# A minibinder interface on 2-C-methyl-D-erythritol 2,4-cyclodiphosphate synthase

The surface that the binder covered on 2-C-methyl-D-erythritol 2,4-cyclodiphosphate synthase was formed by two loops and a short stretch of helix, where prolines and phenylalanines lay among charged and polar side chains. All structures described here were computed, and every judgement about binding was drawn from those models without experimental measurement.

The target sequence was: MRVGTGFDVHNLNNNRKLILGGVEIPFGKGLEGHSDGDVVIHAIIDSLLGASGLGDIGQYFPSSDMKYKDINSISLLESTLEIINAAGWSIGNIDVTIIAQEPKLSTFIELIKTSLSTALNIKSNLINIKATTTDGLGFIGQGKGIACQSVALIE

The starting minibinder, of 64 residues, was: DEPLFINGMLLMYRLRDAGKYDEAMKVLKYLIKNLKNEEYIDDARYEARVLKKQAAEAAAKAAQ

A model of the two together, with the target as the first chain:
């Protein structure tokens, strides 16, 4: 068994849709990024690659490569699954913390779990998703960005 | 019930971000009264508490 961690953060922008774990969240703002800005998927990718000892998201999906511009992050997650499976690893479990002052995410947690478990071809009870604020502190508490941390176990 | 919640929340955020706090609050009160799903109602109640604090903070900044 091996463990890996991933961390990602993106700025909020008024003219983008908020996509978290492949799910559109009603907010009127979204995350910037070369892809769709899905901070949850990006953190999970890094945790899976880290656990596998295979590097990070930038090595496989560099932002300088035009074929990844505006790509759906679900596609990147599916490719990551293929990469770790080819290296002989399977997913044990994944634990995710979304760090956001707004919006409240509780009603979307089950949708996010379903979206991620479908993309990873695993049972949804192997993915746990938590959300927390920073109590108004710092750039996240001021609504300037959203962060995500992921911990993955592979076996 | 989901379309009412989704569209109502989007409208509320747009009104709030335009500085129309009273109008945004009317949207949340409408959602609380008319939604049937308890999780959606609880979300709308939570957002109403947050919006009230945000409106007070905006009023305080305007008075500086």
């Amino acid at each position: 068994m091996r463990v890996g961690t991933g961390f990602d953060v993106h700025n909020l922008n008024n003219n983008r849709k908020l996509i978290l774990g492949g799910v559109e969240i009603p907010f009127g703002k979204g995350l910037e990024g070369h892809s769709d800005g899905d901070v949850v998927i990006h953190a999970i990718i890094d945790s899976l690659l880290g656990a596998s000892g295979l590097g990070d998201i930038g090595q496989y999906f560099p932002s300088s490569d035009m074929k990844y511009k505006d790509i759906n992050s679900i596609s990147l997650l599916e490719s990551t699954l293929e990469i770790i499976n080819a290296a002989g690893w399977s997913i044990g479990n994944i634990d995710v913390t979304i760090i956001a002052q707004e919006p409240k995410l509780s009603t979307f947690i089950e949708l996010i779990k379903t979206s991620l478990s479908t993309a990873l071809n695993i049972k949804s009870n192997l993915i746990n998703i938590k959300a927390t604020t920073t109590d108004g502190l710092g750039f996240i508490g001021q609504g300037k960005g959203i962060a995500c941390q992921s911990v993955a176990l592979i076996e | 019930d989901e379309p009412l919640f989704i569209n109502g929340m989007l409208l509320m955020y747009r009104l709030r971000d335009a500085g129309k706090y009273d109008e945004a609050m009317k949207v949340l009160k409408y959602l609380i009264k008319n939604l049937k799903n308890e999780e959606y109602i609880d979300d709308a109640r939570y957002e109403a508490r947050v919006l009230k604090k945000q409106a007070a903070e905006a009023a305080a900044k305007a008075a500086q």

Helix 1 of the binder lay against target Pro26, Phe27, Pro103 and Phe108 and formed a salt bridge to Glu102. Helix 3 ran past target Glu102, Lys104 and Thr107. Each candidate was made from the working design, the best sequence up to that point, and compared with it.

## The contact faces of helices 1 and 3

Changing binder Tyr46 to His, in helix 3, left predicted binding essentially unchanged, and tyrosine was kept. Both rings rested against target Lys104, which suggested that a smaller aromatic side chain could cover the lysine about as well.

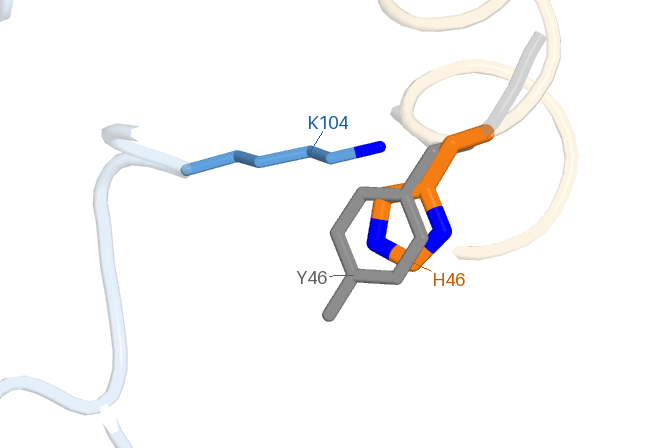
Binder Tyr46 to His beside target Lys104, with the old side chain in gray, the new one in orange and the target in blue. These views use one predicted model apiece and draw its polar contacts as dashes; the description keeps to bonds found in a majority of the models.

A candidate combining Leu10 to Phe, Asp42 to Pro and Asp43 to Gly was predicted to impair binding severely and was set aside. Binder Leu10 had lain against target Pro26 and Phe27, and Asp43 had hydrogen-bonded to target Thr107, whereas Asp42 had no consistent partner. The candidate could not be placed reliably. Adjacent proline and glycine may have destabilized helix 3, although the three effects could not be separated.

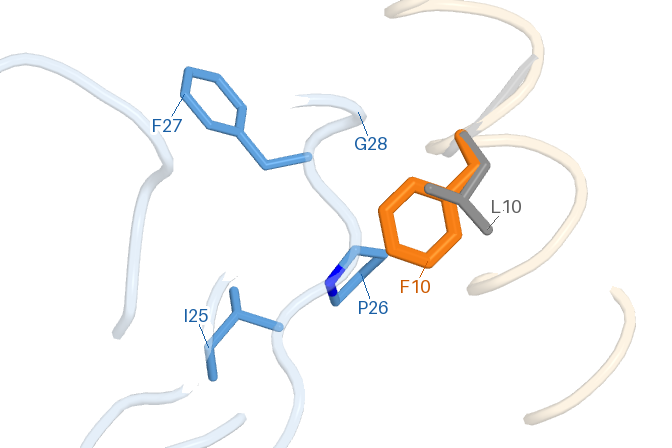
Leu10 to Phe, overlaid on the earlier pose, with target Ile25, Pro26, Phe27 and Gly28.

With Phe5 to Val, Ile6 to Lys and Gln54 to Lys, the modelled interaction became much weaker, and none was retained. Binder Phe5 and Ile6 had covered target Phe108, Ile6 also reaching Pro26, while Gln54 had hydrogen-bonded to target Glu102. No dependable arrangement emerged, plausibly because a nonpolar patch had lost bulk and acquired a charge that would be costly to bury.

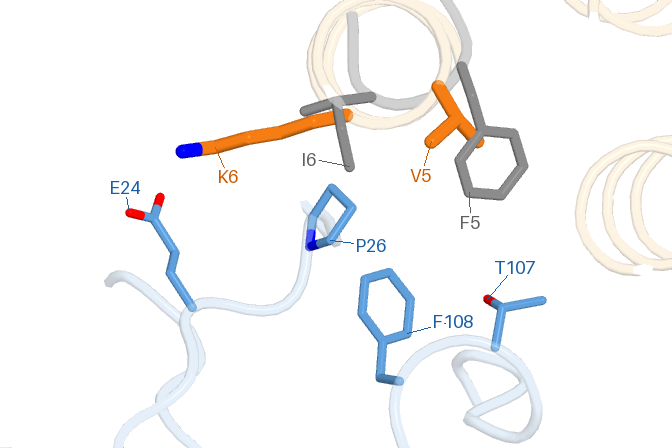
Ile6 to Lys and Phe5 to Val near target Glu24, Pro26, Thr107 and Phe108.

The replacement of Tyr13 to Phe, in helix 1, was predicted to improve binding and entered the working design. Tyrosine had contacted target Pro26, Phe27 and Pro103. Phenylalanine kept the latter two, and the hydrogen bond from binder Gln54 to target Glu102 disappeared. These losses did not explain the gain, but a ring without a hydroxyl may have been easier to bury among nonpolar neighbours.

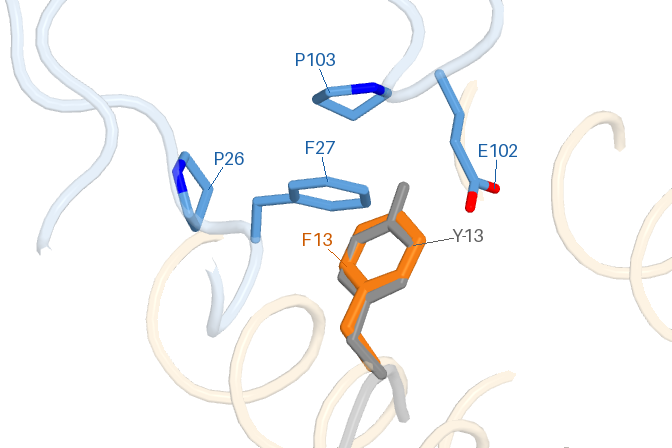
Tyr13 to Phe among target Pro26, Phe27, Glu102 and Pro103.

## Around target Glu102, Pro103 and Lys104

Changing Tyr46 to Asp made the design far less likely to bind, by the model, so tyrosine stayed. Aspartate might have been expected to pair with target Lys104, yet no convincing complex formed. Since histidine had been tolerated, this position probably needed a ring along the lysine's hydrocarbon chain more than an opposite charge.

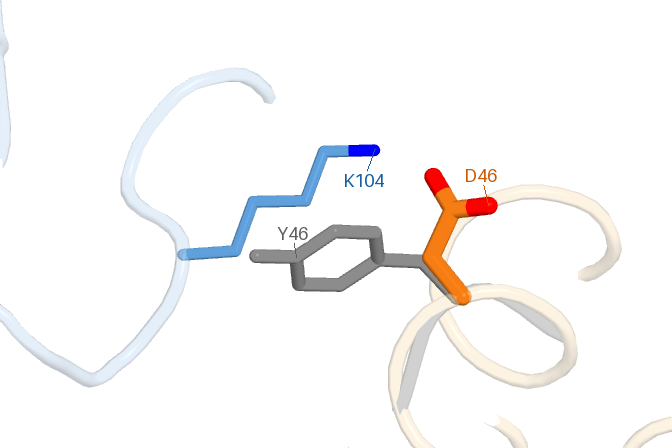
Tyr46 to Asp, superimposed on the earlier pose, beside target Lys104.

Arg16 to Ser, in helix 1, was predicted to diminish binding sharply and was discarded. The arginine had formed a salt bridge with target Glu102, despite lying near the positive charge of target Lys29. With serine, which is short and neutral, the binder's position became uncertain, suggesting that the bridge had outweighed any repulsion.

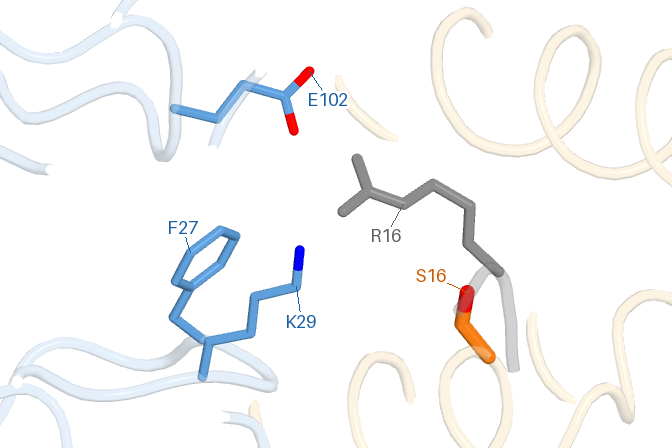
Arg16 to Ser with target Phe27, Lys29 and Glu102.

Together, Phe13 to Val, Asp17 to Glu and Asp43 to Gly greatly weakened the modelled interaction and were not adopted. Binder Asp17 had only grazed target Phe27 and Lys29. No trustworthy structure was obtained, but removing the ring that met target Phe27 and Pro103, or the side chain that met Thr107, could each have contributed.

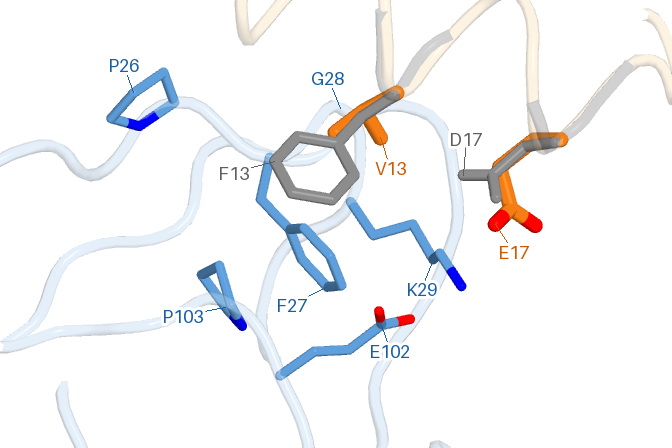
Phe13 to Val and Asp17 to Glu, laid onto the earlier pose, with target Pro26 through Lys29, Glu102 and Pro103.

## The surfaces facing target Pro26 and Thr107

Leu10 to Met, in helix 1, was predicted to impair binding, and leucine was retained. Leucine had sat against target Pro26, whereas methionine only brushed Glu24, Pro26 and Phe27. Elsewhere, binder Phe13 gained contact with Pro26, Arg16 no longer lay close to target Lys29, and Asp43 lost its packing against target Thr107. The branched leucine probably filled this space better than the more flexible methionine.

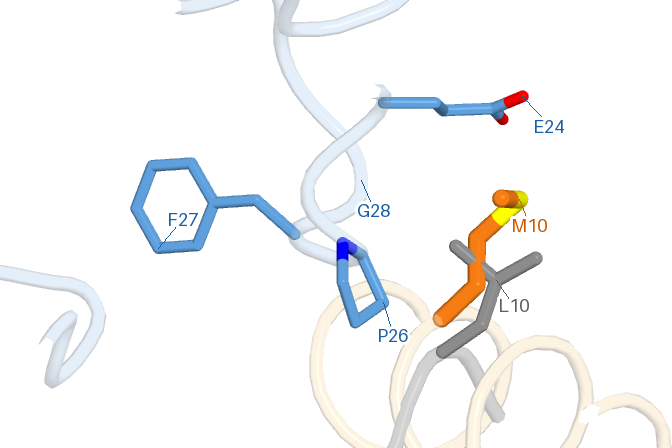
Leu10 to Met near target Glu24, Pro26, Phe27 and Gly28.

Glu39 to Gln, in helix 3, made no appreciable difference to predicted binding and was not carried forward. Glutamine settled against target Thr107, which glutamate had scarcely reached, but binder Asp43 stopped packing on the same threonine. One contact may simply have offset the other.

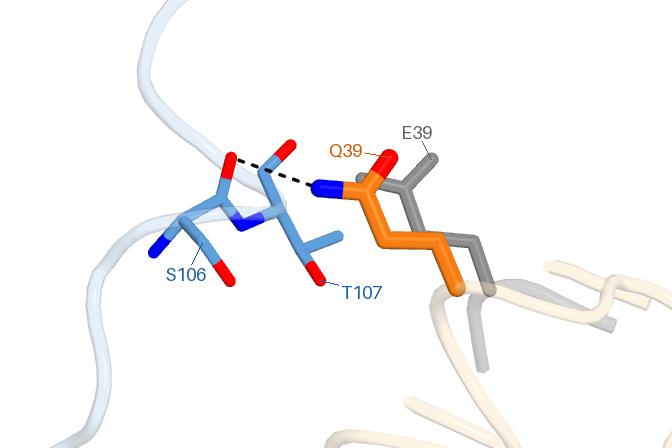
Glu39 to Gln beside target Ser106 and Thr107.

The candidate carrying Ile6 to Leu, Leu10 to Lys and Phe13 to Arg was much less likely to bind, by the model, and was dropped. These helix 1 positions had together covered target Pro26, Phe27, Pro103 and Phe108. The model found no clear placement, consistent with a penalty for putting two positive charges on a hydrophobic face.

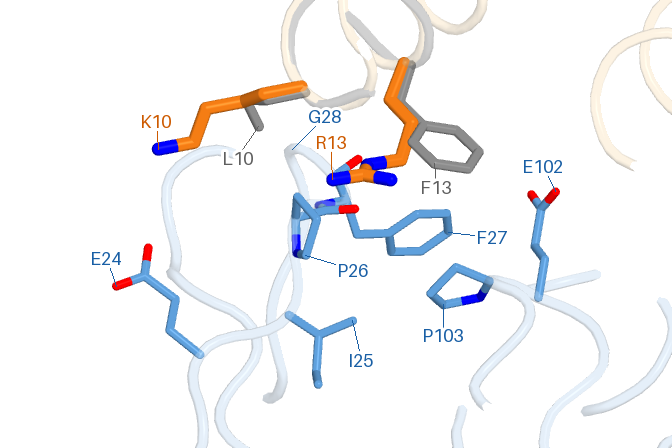
Leu10 to Lys and Phe13 to Arg, overlaid on the earlier pose, with target Glu24 through Gly28, Glu102 and Pro103.

## The charged flank of the interface

Combining Arg16 to Pro, Glu39 to Asp and Asp42 to Asn was predicted to diminish binding greatly, leaving the working design as it was. Binder Glu39 and Asp42 had made only glancing contact with target Thr107 and Lys104, respectively. The new complex was too uncertain to interpret. Proline could not bridge to target Glu102 and may have distorted helix 1, although its effect was not isolated.

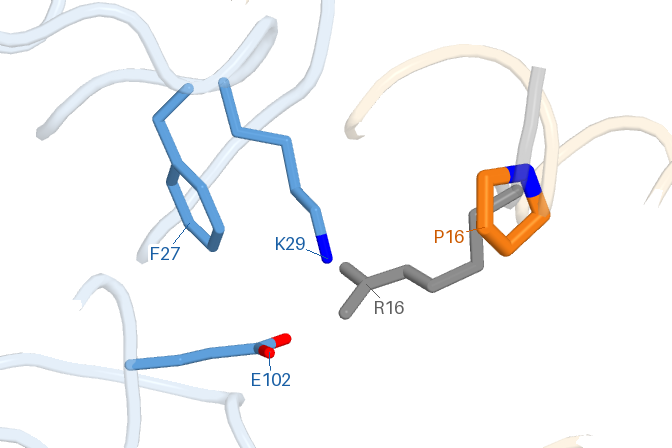
Arg16 to Pro, superimposed on the earlier pose, with target Phe27, Lys29 and Glu102.

With Glu47 to Asn, in helix 3, the modelled interaction grew far weaker, and glutamate was kept. It had touched target Lys104 only lightly, so the contacts did not account for the loss of a well-defined complex. Longer-range attraction to the lysine, or glutamate's greater preference for helices, may have mattered.

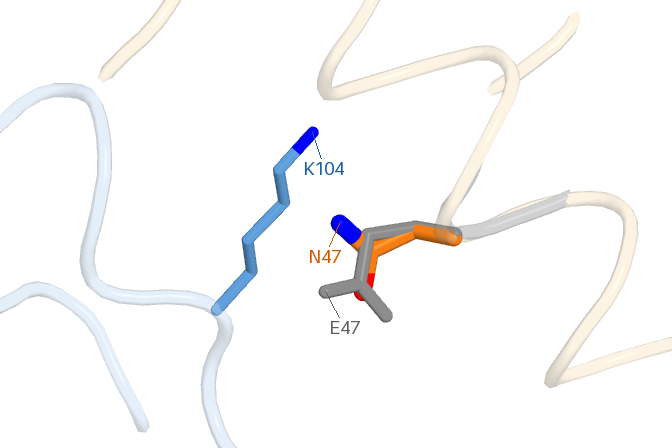
Glu47 to Asn beside target Lys104.

## Along the target loop from Glu24 to Lys29

Ile6 to Phe, in helix 1, was predicted to boost binding substantially and became part of the working design. Isoleucine had contacted target Pro26 and Phe108, while phenylalanine lay against Glu24 and Pro26. The broad ring probably fitted better over the proline and the aliphatic part of the glutamate, enough to outweigh the lost contact with Phe108.

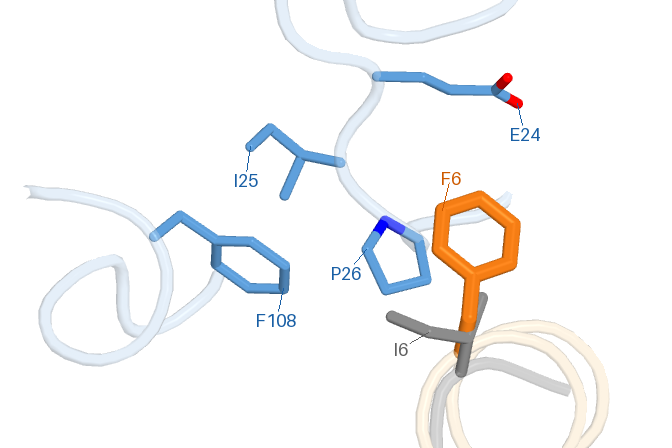
Ile6 to Phe among target Glu24, Ile25, Pro26 and Phe108.

Phe13 to Ser, Arg14 to Met and Asp43 to Pro were jointly predicted to impair binding heavily and were rejected. Binder Arg14 had hardly reached target Gly28, but Phe13 had covered target Phe27 and Pro103, and Asp43 had hydrogen-bonded to target Thr107. No reliable binding mode remained. Loss of the ring and the introduction of proline into helix 3 were both plausible causes.

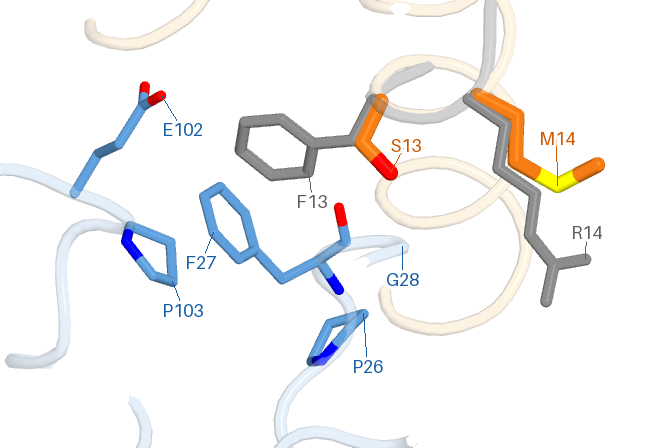
Phe13 to Ser and Arg14 to Met, laid onto the earlier pose, with target Pro26 through Gly28, Glu102 and Pro103.

With Met9 to Leu, Asp17 to Trp and Asp43 to Asn, the modelled interaction became stronger, and all three were carried forward. Binder Leu9 preserved the contact with target Pro26, and Asn43 kept the packing and hydrogen bond at target Thr107. Where Asp17 had skimmed the loop from helix 1, tryptophan spread over target Phe27, Gly28 and Lys29 and hydrogen-bonded to the Phe27 backbone. Binder Phe5 and Phe13 also gained contacts with Thr107 and Pro26, respectively, and Arg16 was no longer close to Lys29. The indole, offering both a flat surface and a hydrogen-bond donor, seemed suited to this loop, but the gain could be assigned only to the combination.

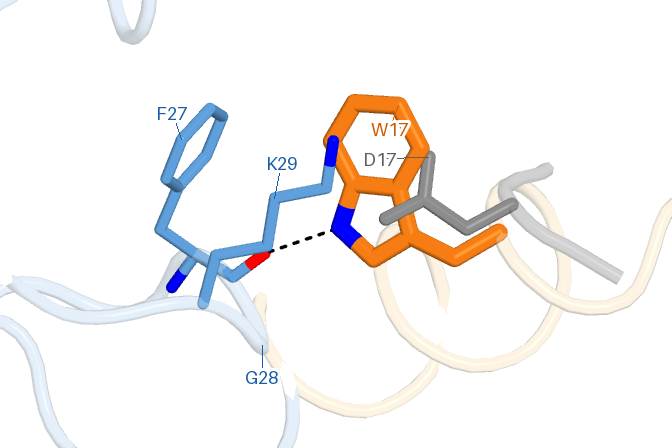
Asp17 to Trp with target Phe27, Gly28 and Lys29.

Leu9 to Met, Phe13 to Tyr and Trp17 to Asp together made the design less likely to bind, by the model, and were not kept. Binder positions 9 and 13 retained their partners, but aspartate lost the tryptophan's loop packing and backbone hydrogen bond, and binder Arg16 again approached target Lys29. These changes may have added to the cost of tyrosine seen earlier at position 13.

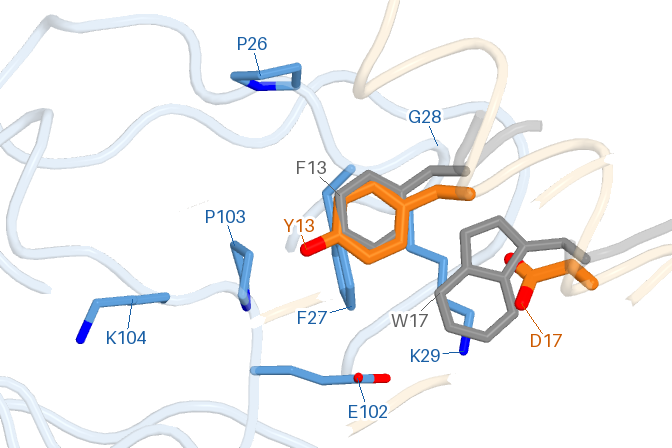
Phe13 to Tyr and Trp17 to Asp with target Pro26 through Lys29 and Glu102 through Lys104.

## The interface as a whole

The best design of the series carried Ile6 to Phe, Met9 to Leu, Tyr13 to Phe, Asp17 to Trp and Asp43 to Asn. Its interface was modelled with confidence, and its predicted binding was far better than that of the starting design.

Its sequence was: DEPLFFNGLLLMFRLRWAGKYDEAMKVLKYLIKNLKNEEYIDNARYEARVLKKQAAEAAAKAAQ

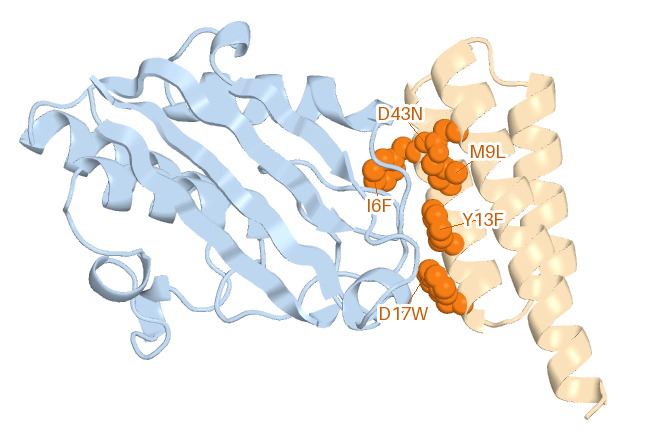
The whole final complex, with the target in pale blue, the binder in pale orange and the side chains that differ from the start as orange spheres.

The predictions favored a hydrophobic, largely aromatic face on helix 1, centred on target Pro26. Single replacements supported phenylalanine at binder positions 6 and 13 and leucine at position 10. Binder Phe5 covered target Thr107 and Phe108, Leu9 met Pro26, and Trp17 extended the face along the loop, although these three were tested only in combinations.

Around that face, the models favored binder Arg16 for its salt bridge to target Glu102, tyrosine or histidine at position 46 against target Lys104, and glutamate at position 47 for reasons the contacts left unclear. Either aspartate or asparagine at position 43 supplied the hydrogen bond to target Thr107. The predictions argued against serine at position 16, aspartate at 46 and asparagine at 47. On the less direct evidence of combined replacements, they also disfavored small or charged side chains in the hydrophobic face, and proline or glycine within the contacting helices.